# A nanobody against a PadR family regulator

A tryptophan, followed in its loop by two aspartates, is the most distinctive residue of this site on a PadR family transcriptional regulator from Mycobacteriaceae. Nearby helices and strands add both hydrophobic and charged side chains.

Target sequence: MDDSATLRGTELRYALTMYLLQHGPTSITDLIAALHEQGFAIVGHPPKSVSDALRWEMEHGRVYRRRRAVYAAWDDIPRATEYRIHQRVLTLREQAGRIRSEAGN

Starting nanobody (VHH): QVQLVESGGGLVRTGGSLRLSCAASGSTSSPPGVKWYRQAPGLQREWIATIRSSGFTYYASSVEGRFTGSRENEETVYLYLNNLEPEDTAVYYCEVIYRRTREAYWGQGTQVTVSS

Co-folded model of the target and the binder:
């Protein structure tokens, strides 16, 4: 069965940014582990996919690199943007939970 | 240059409360968002709370419901620690990063010790 809880594109970017907002500064290794614990798979090669998504988020002013391989969300993301990202990610997390239950994870 | 000072730590018994302060000197009137961390001996520094410039607050699951962040005046952000447990024993730090300069500032920390 195709696991539709695979994060890519906008969904991957939002899941990462929301995690950083909710959990503070995090390494790429820990971000991958956290997304897996939430029931997601990550498209392609996860370290590259996550790094690319974080670069996009940095270019768009939502994320910054705190130090080598460690990223954080900016503390001044606009409220409307933060709310929109949060709502999208809540839906993704709920869907991942259902898919895992149906697949017997 | 901006200097951050954490204060308000101390020795308390399990179940006790403390109020930590994060104050900036040499800065403008309103600090940006503030992140709080703690570090217990032999462990890595752990993020525990963010008080965002927008007014939203976020907490690590280990402290959510017990810790509350608040900005009560233009120069100081507070972190209220309630229902303290021995596992909360650590040095507590606040961090501010300014977007314009991308400079991060933090102080030397304030010790919190929770006895059984």
């Amino acid at each position: 069965m195709d696991d539709s809880a695979t994060l890519r594109g906008t969904e991957l970017r939002y899941a990462l940014t929301m995690y950083l907002l909710q959990h503070g500064p995090t390494s790429i290794t820990d971000l991958i582990a956290a997304l897996h614990e939430q029931g997601f798979a990550i498209v392609g090669h996860p370290p590259k996919s996550v790094s690319d998504a974080l670069r996009w988020e940095m270019e768009h002013g939502r994320v910054y690199r705190r130090r080598r391989a460690v990223y954080a969300a900016w503390d001044d993301i606009p409220r409307a943007t933060e709310y929109r990202i949060h709502q999208r990610v809540l839906t993704l997390r709920e869907q991942a939970g259902r898919i895992r239950s149906e697949a017997g994870n | 240059q901006v200097q951050l000072v954490e204060s308000g730590g101390g020795l308390v018994r399990t179940g006790g409360s403390l109020r930590l302060s994060c104050a900036a000197s040499g800065s403008t009137s309103s600090p940006p968002g503030v992140k709080w961390y703690r570090q217990a001996p032999g462990l890595q520094r752990e993020w525990i709370a963010t008080i965002r410039s927008s007014g939203f607050t976020y907490y690590a699951s280990s402290v959510e419901g017990r810790f509350t962040g608040s900005r009560e005046n233009e120069e100081t952000v507070y972190l209220y620690l309630n229902n303290l447990e021995p596992e909360d024993t650590a040095v507590y730090y606040c961090e501010v990063i300014y977007r314009r300069t991308r400079e991060a500032y933090w102080g030397q920390g304030t010790q919190v010790t929770v006895s059984s």

Every structure and every effect on binding described here is a computational prediction, not an experimental measurement. Numbering runs sequentially along each chain, without an antibody scheme. Each candidate carries swaps in the nanobody and is compared with the parent sequence, the best design so far.

At the outset, the nanobody's CDR2 reaches the target's Trp74 loop and the helical residues Leu21 and Glu82, while CDR3 lies against Tyr64 and Trp74. Framework Trp47 covers the target from Gln22 to Pro25.

## 1. Positions 52 and 54

In CDR2, arginine 52 goes to tyrosine and serine 54 to leucine. Arg52 packs against target Leu21 and Asp75, hydrogen-bonds to the Trp74 backbone and forms a salt bridge with Glu82. Ser54 touches target Arg79.

The calculation strongly disfavors the pair and finds no reliable pose. Lost charge or awkward bulk could be responsible, and neither swap can be singled out.

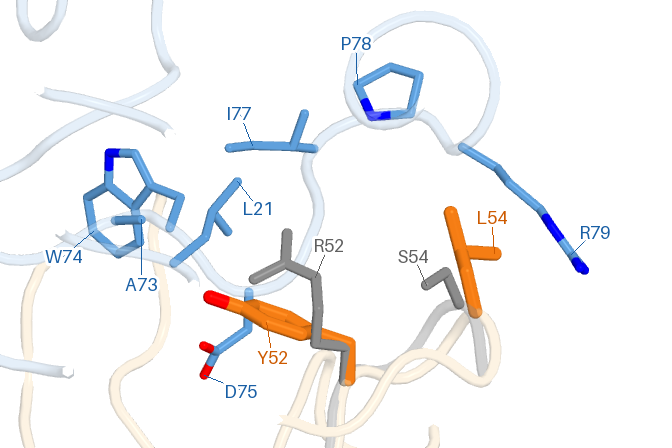
Arg52 to Tyr and Ser54 to Leu near target Leu21, Asp75 and Arg79, with old side chains gray, new ones orange and target residues blue. Only one of the repeated predictions is pictured each time, with dashes for its possible hydrogen bonds; the description keeps to bonds found in a majority of the models.

## 2. Positions 33 and 50

Glycine 33 in CDR1 becomes glutamine, and threonine 50 in CDR2 becomes valine. Both original residues only graze target Asp75.

The change is predicted to be deleterious, and the complex cannot be modelled with confidence. Such faint contacts explain little, though the nanobody may need glycine's small size or threonine's hydroxyl here.

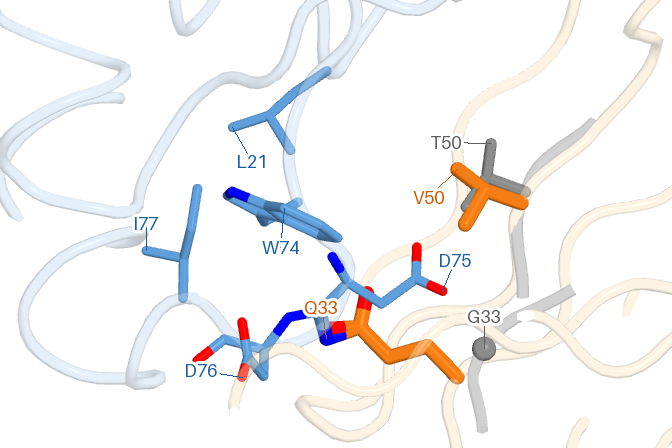
Gly33 to Gln and Thr50 to Val near target Trp74, Asp75 and Asp76.

## 3. Position 99

This candidate takes arginine 99 to tryptophan. From CDR3, the arginine lies against target Trp74, hydrogen-bonds to the Gly61 backbone and pairs with Asp76.

The modelled interaction gets weaker, with no dependable pose. A rigid, neutral ring probably cannot replace a flexible chain that delivers positive charge to an aspartate.

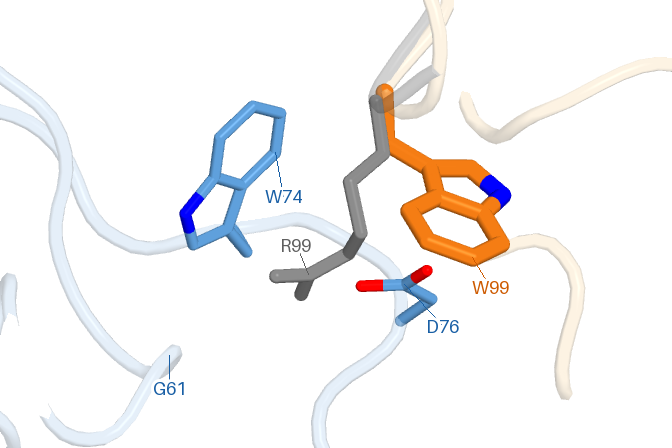
Arg99 to Trp, laid onto the parent's pose, with target Gly61, Trp74 and Asp76.

## 4. Position 58

Here the swap is tyrosine 58 to leucine. This CDR2 ring rests on target Met18, Leu21, Gln22 and Glu82, and also hydrogen-bonds to the glutamate.

Leucine is predicted to be highly deleterious, and the pose becomes uncertain. The patch seems to call for more than hydrophobicity, since tyrosine offers both a broad face and a hydroxyl.

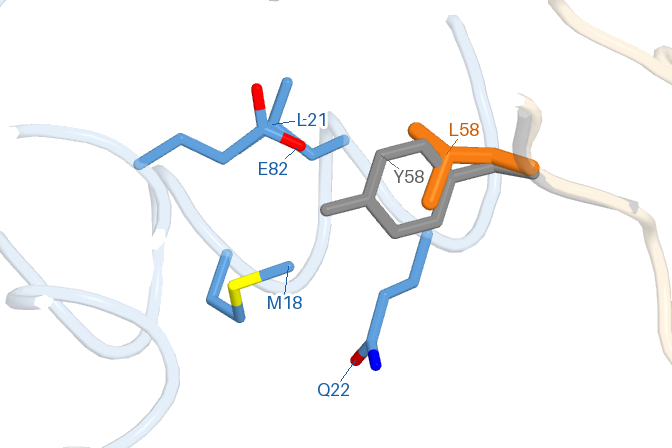
Tyr58 to Leu, laid onto the parent's pose, with target Met18, Leu21, Gln22 and Glu82.

## 5. Position 59

Next door in CDR2, tyrosine 59 goes to histidine. The tyrosine makes only glancing contact with target Gln22.

The modelled interaction gets much stronger, and His59 enters the parent sequence. It too only brushes Gln22. Elsewhere, the nanobody's Arg52 gains a salt bridge to target Asp75, and its Tyr58 loses contact with target Met18. The contacts at position 59 do not explain the gain, which may be indirect.

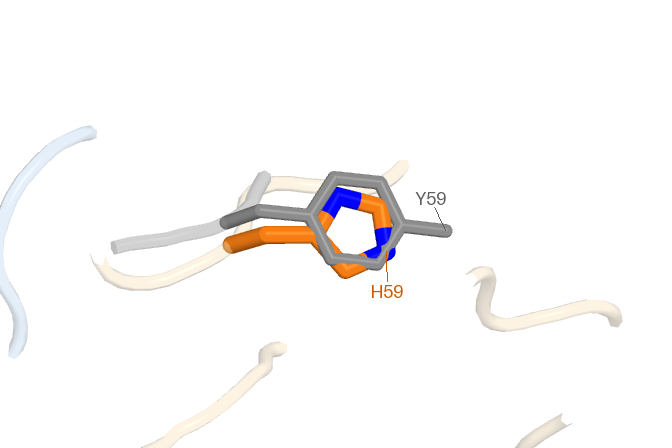
Tyr59 to His, with no target residue close enough to be drawn.

## 6. Positions 52 and 53

Arginine 52 becomes lysine, and serine 53 becomes isoleucine. Arg52 now bridges to both Asp75 and Glu82 of the target. Ser53 touches target Asp76 and shares a backbone hydrogen bond with Asp75.

This pair is disfavored by the calculation. Lys52 keeps the Glu82 salt bridge but loses the one to Asp75, along with the Leu21 contact and the bonds to the target backbone. Ile53 loses its backbone bond too, so either swap may loosen the hold on the loop.

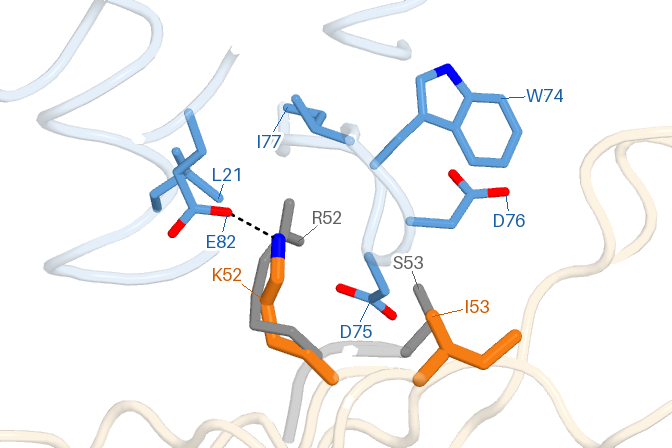
Arg52 to Lys and Ser53 to Ile near target Leu21, Asp75, Asp76 and Glu82.

## 7. Position 99

Arginine 99, which contacts target Gly61, Trp74 and Asp76, goes to methionine.

The predicted effect is strongly deleterious. Met99 still lies on Trp74 but makes neither the Gly61 hydrogen bond nor the Asp76 salt bridge. A long, flexible chain is apparently insufficient without a charged tip.

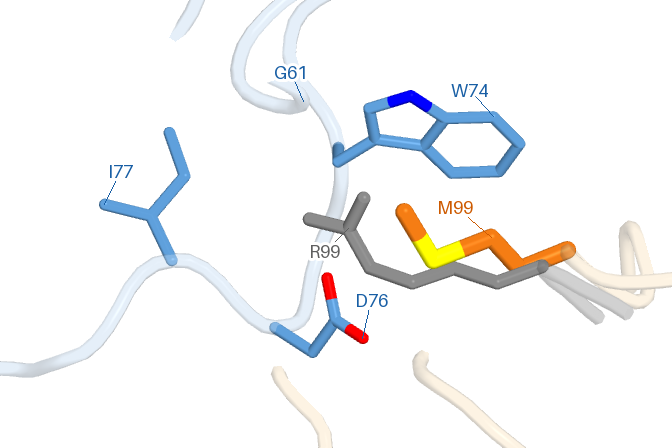
Arg99 to Met with target Gly61, Trp74 and Asp76.

## 8. Position 99

With the same target partners in play, arginine 99 now goes to lysine.

The swap is predicted to be neutral, and the parent sequence keeps arginine. Lys99 reproduces the Trp74 packing, the Gly61 hydrogen bond and the Asp76 salt bridge. Set beside tryptophan and methionine, this suggests that either long cation serves.

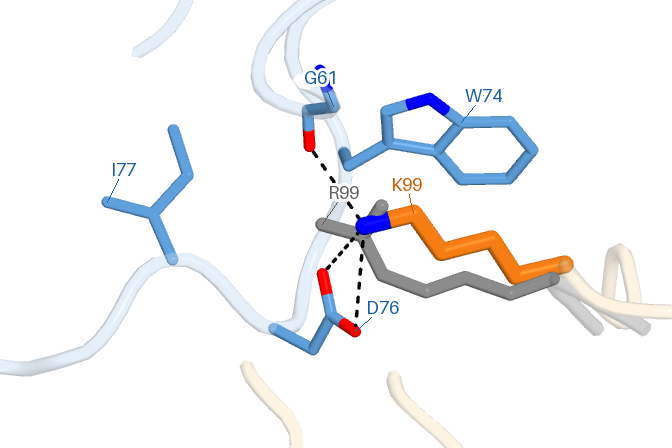
Arg99 to Lys with target Gly61, Trp74 and Asp76.

## 9. Positions 58 and 99

Tyrosine 58 to arginine is combined with arginine 99 to lysine. Tyr58 covers target Leu21 and Gln22 and bonds to Glu82, while Arg99 pairs with target Asp76.

The modelled interaction gets much weaker. Lys99 keeps its contacts and is neutral alone, which points to Arg58. That arginine forms a salt bridge with Glu82, but the bridge apparently cannot compensate for the missing ring.

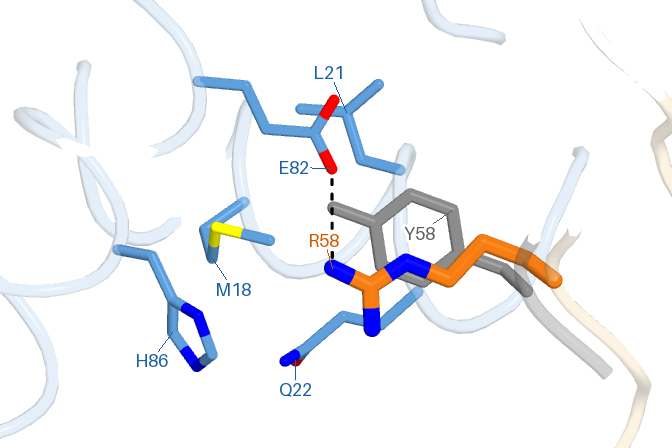
Tyr58 to Arg with target Met18, Leu21, Gln22 and Glu82.

## 10. Positions 35 and 59

Lysine 35 in CDR1 becomes threonine, and histidine 59 becomes leucine. Lys35 touches target Pro25, bonds to the Ala73 backbone and forms a salt bridge with Asp75. His59 skims target Gln22.

The calculation disfavors this candidate by a wide margin. Thr35 makes no lasting target contact, while Leu59 still skims Gln22. Losing the lysine's reach and charge is a plausible cause, but candidate 5 shows that position 59 can also matter greatly.

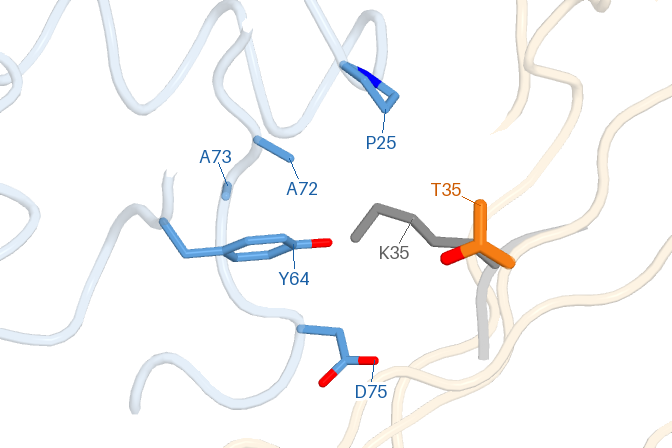
Lys35 to Thr near target Pro25, Ala73 and Asp75.

## 11. Positions 33 and 102

The swaps are glycine 33 to threonine and, in CDR3, arginine 102 to glutamate. Gly33 lightly touches target Asp75, and Arg102 lightly touches target Tyr64 and Trp74.

Together they are predicted to be very deleterious, leaving no trustworthy pose. Crowding at position 33 would fit candidate 2, but a new negative charge facing an acidic loop might also contribute.

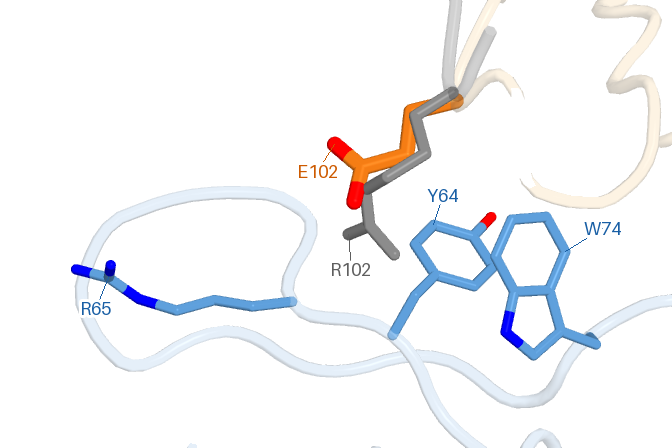
Arg102 to Glu, laid onto the parent's pose, with target Tyr64, Arg65 and Trp74.

## 12. Positions 52 and 58

Arginine 52 goes to phenylalanine and tyrosine 58 to isoleucine. Both original residues contact target Leu21 and Glu82, and Arg52 also holds Asp75.

The modelled interaction is far weaker, and no convincing pose emerges. Both polar links to Glu82 are removed at once. Since leucine at 58 is costly by itself, this result says little about phenylalanine at 52.

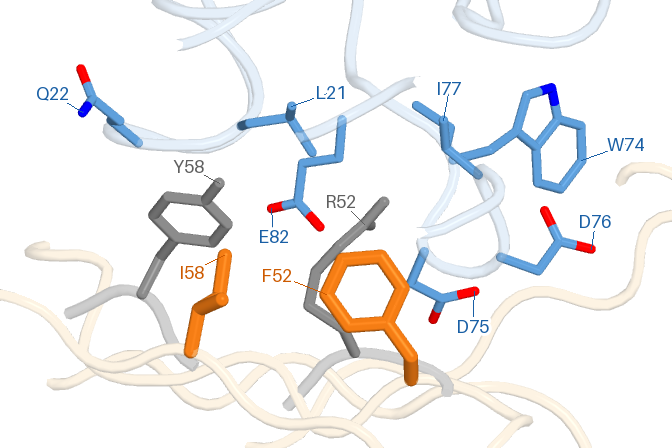
Arg52 to Phe and Tyr58 to Ile near target Leu21, Gln22, Asp75 and Glu82.

## 13. Positions 53 and 95

Serine 53 becomes arginine, and glutamate 95 in CDR3 becomes threonine. Ser53 sits against target Asp75 and Asp76, and Glu95 forms a salt bridge with target Arg66.

The pair is disfavored by the calculation, and the nanobody shifts on the target. Arg53 only grazes the aspartates, Thr95 has no stable partner, and the nanobody's Lys35 leaves target Asp75 for His23 and Gly24. Either swap may have released an anchor that sets the orientation.

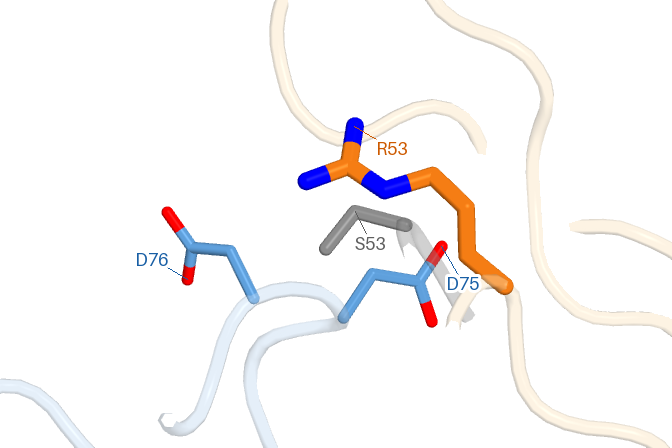
Ser53 to Arg beside target Asp75 and Asp76.

## 14. Positions 52 and 99

Arginine 52 to leucine accompanies arginine 99 to lysine. Arg52 packs on target Leu21, bonds to the loop backbone and bridges to Asp75 and Glu82. Arg99 contacts target Gly61, Trp74 and Asp76.

The combination is predicted to be beneficial, and both swaps join the parent sequence. Leu52 simply packs against Asp75, Lys99 preserves the arginine's contacts, and the nanobody's Phe56 gains packing on target Glu82. Because Lys99 alone is neutral, leucine is the likely source of the gain. A compact side chain may fit here without the cost of burying a charge.

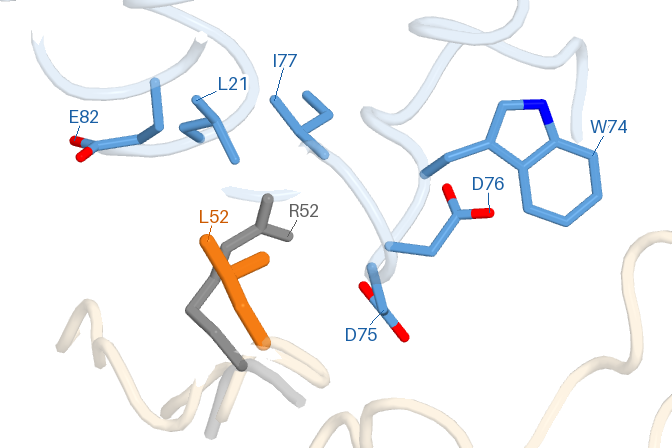
Arg52 to Leu near target Leu21, Trp74, Asp75 and Glu82.

## 15. Positions 56 and 58

In CDR2, phenylalanine 56 goes to tryptophan and tyrosine 58 to isoleucine. Phe56 rests on target Arg79 and Glu82, and Tyr58 spans target Met18, Leu21, Gln22 and Glu82.

The calculation weighs heavily against this candidate. Trp56 loses Arg79, Ile58 loses Met18 and Glu82, and the nanobody's Lys35 gives up its salt bridge to target Asp75. The result fits a need for tyrosine at 58, although tryptophan may share the blame.

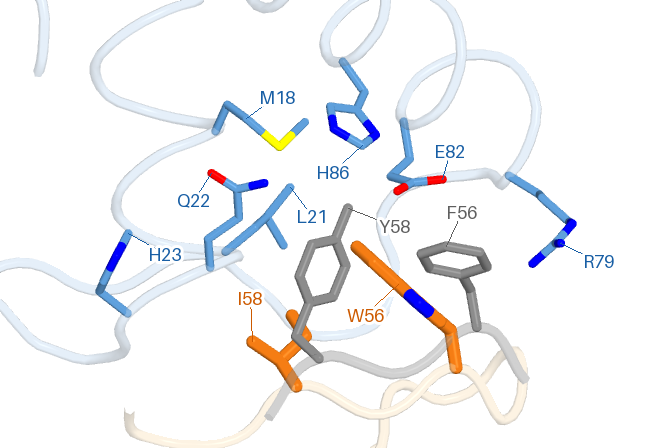
Phe56 to Trp and Tyr58 to Ile near target Leu21, Gln22, Arg79 and Glu82.

## 16. Positions 33 and 58

Glycine 33, at the edge of target Asp75, becomes arginine. Tyrosine 58, lying between target Leu21 and Glu82, becomes asparagine.

The predicted effect is severely deleterious, and the pose is unreliable. Asparagine can hydrogen-bond but probably lacks the ring's reach and surface, while arginine may crowd position 33.

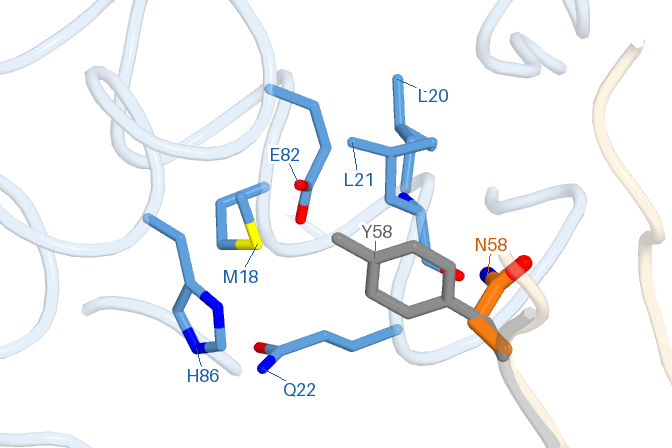
Tyr58 to Asn, laid onto the parent's pose, with target Met18, Leu21, Gln22 and Glu82.

## 17. Positions 56 and 98

Phenylalanine 56 goes to isoleucine, and tyrosine 98 in CDR3 goes to valine. Phe56 packs against target Arg79 and Glu82, whereas Tyr98 has no persistent target contact.

The calculation favors the pair, and both are carried forward. Ile56 keeps the same partners, and Val98 stays off the target. The nanobody's Leu52 now reaches target Leu21, and its Ser54 backbone bonds to target Arg79. A smaller residue at 56 may let CDR2 settle closer, though an indirect effect of Val98 is also possible.

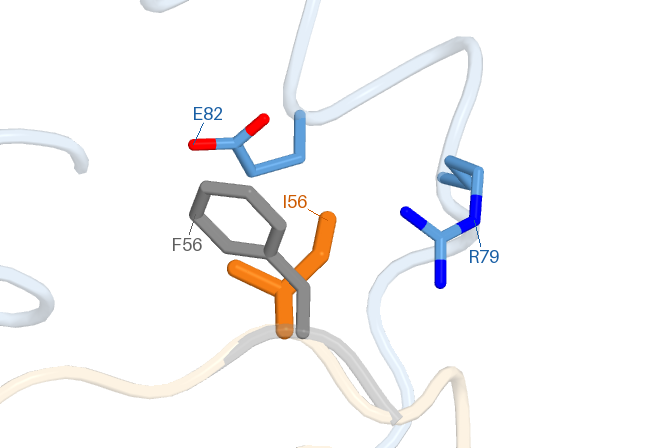
Phe56 to Ile with target Arg79 and Glu82.

## 18. Positions 53 and 97

Serine 53 becomes glutamate, and isoleucine 97 in CDR3 becomes valine. Ser53 hydrogen-bonds to the backbone of target Asp75, and Ile97 packs on target Tyr64 and Trp74.

The modelled interaction is essentially unchanged, so the parent sequence stands. Glu53 keeps the backbone-to-backbone bond and touches Asp76, while Val97 retains both aromatic partners. The pair is probably tolerated because these contacts survive.

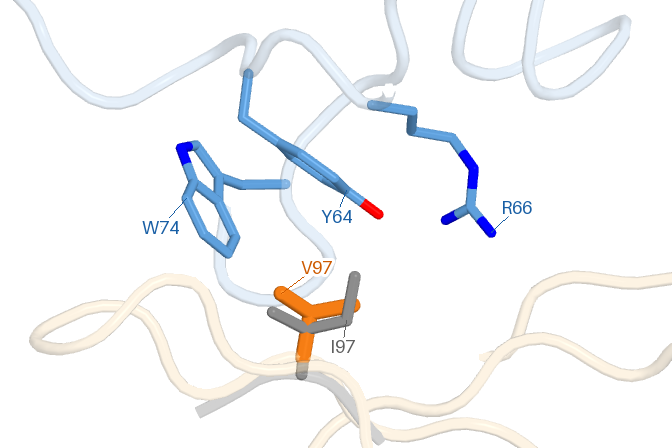
Ile97 to Val with target Tyr64, Arg66 and Trp74.

## What this target wants from a binder

The best design is candidate 17, which carries Leu52, Ile56, His59, Val98 and Lys99. Its interface is modelled with confidence, and its predicted binding is much stronger than that of the starting nanobody.

Final sequence: QVQLVESGGGLVRTGGSLRLSCAASGSTSSPPGVKWYRQAPGLQREWIATILSSGITYHASSVEGRFTGSRENEETVYLYLNNLEPEDTAVYYCEVIVKRTREAYWGQGTQVTVSS

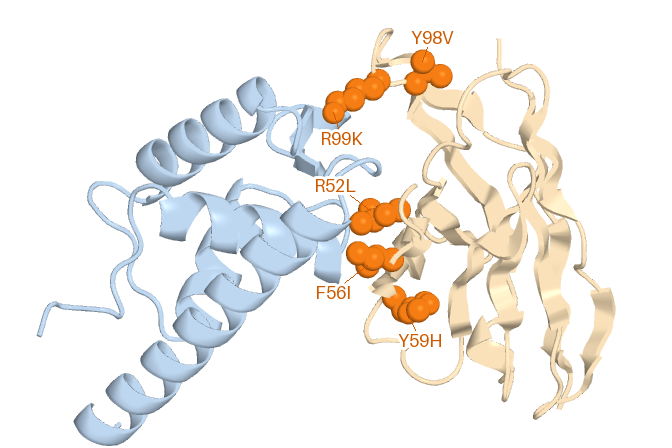
The final complex, with the target pale blue, the nanobody pale orange and the side chains that differ from the start as orange spheres.

The predictions favor a binder that meets the target's Trp74 loop with well-placed positive charge. Position 99 wants lysine or arginine to lie across Trp74 and reach Asp76. Nanobody Lys35 pairs with target Asp75, and nanobody Glu95 with target Arg66. Both are worth keeping, although neither is tested alone. The backbone at 53 also bonds to Asp75, and isoleucine or valine at 97 covers the target's Tyr64 and Trp74.

On the helical side, the calculation favors tyrosine at 58, with its ring on target Leu21 and Gln22 and its hydroxyl at Glu82, alongside the nanobody's unvaried Trp47. The best design has compact aliphatic residues at 52 and 56, so a nearby target acid does not always call for a cation. Histidine is preferred to tyrosine at 59, for reasons the contacts leave open.

The predictions argue against replacing Tyr58 or removing the charge at 99. More tentatively, because these swaps only appear alongside others, they argue against aromatic rings at 52, any side chain at 33, and combinations that break the binder's salt bridges from positions 35 and 95.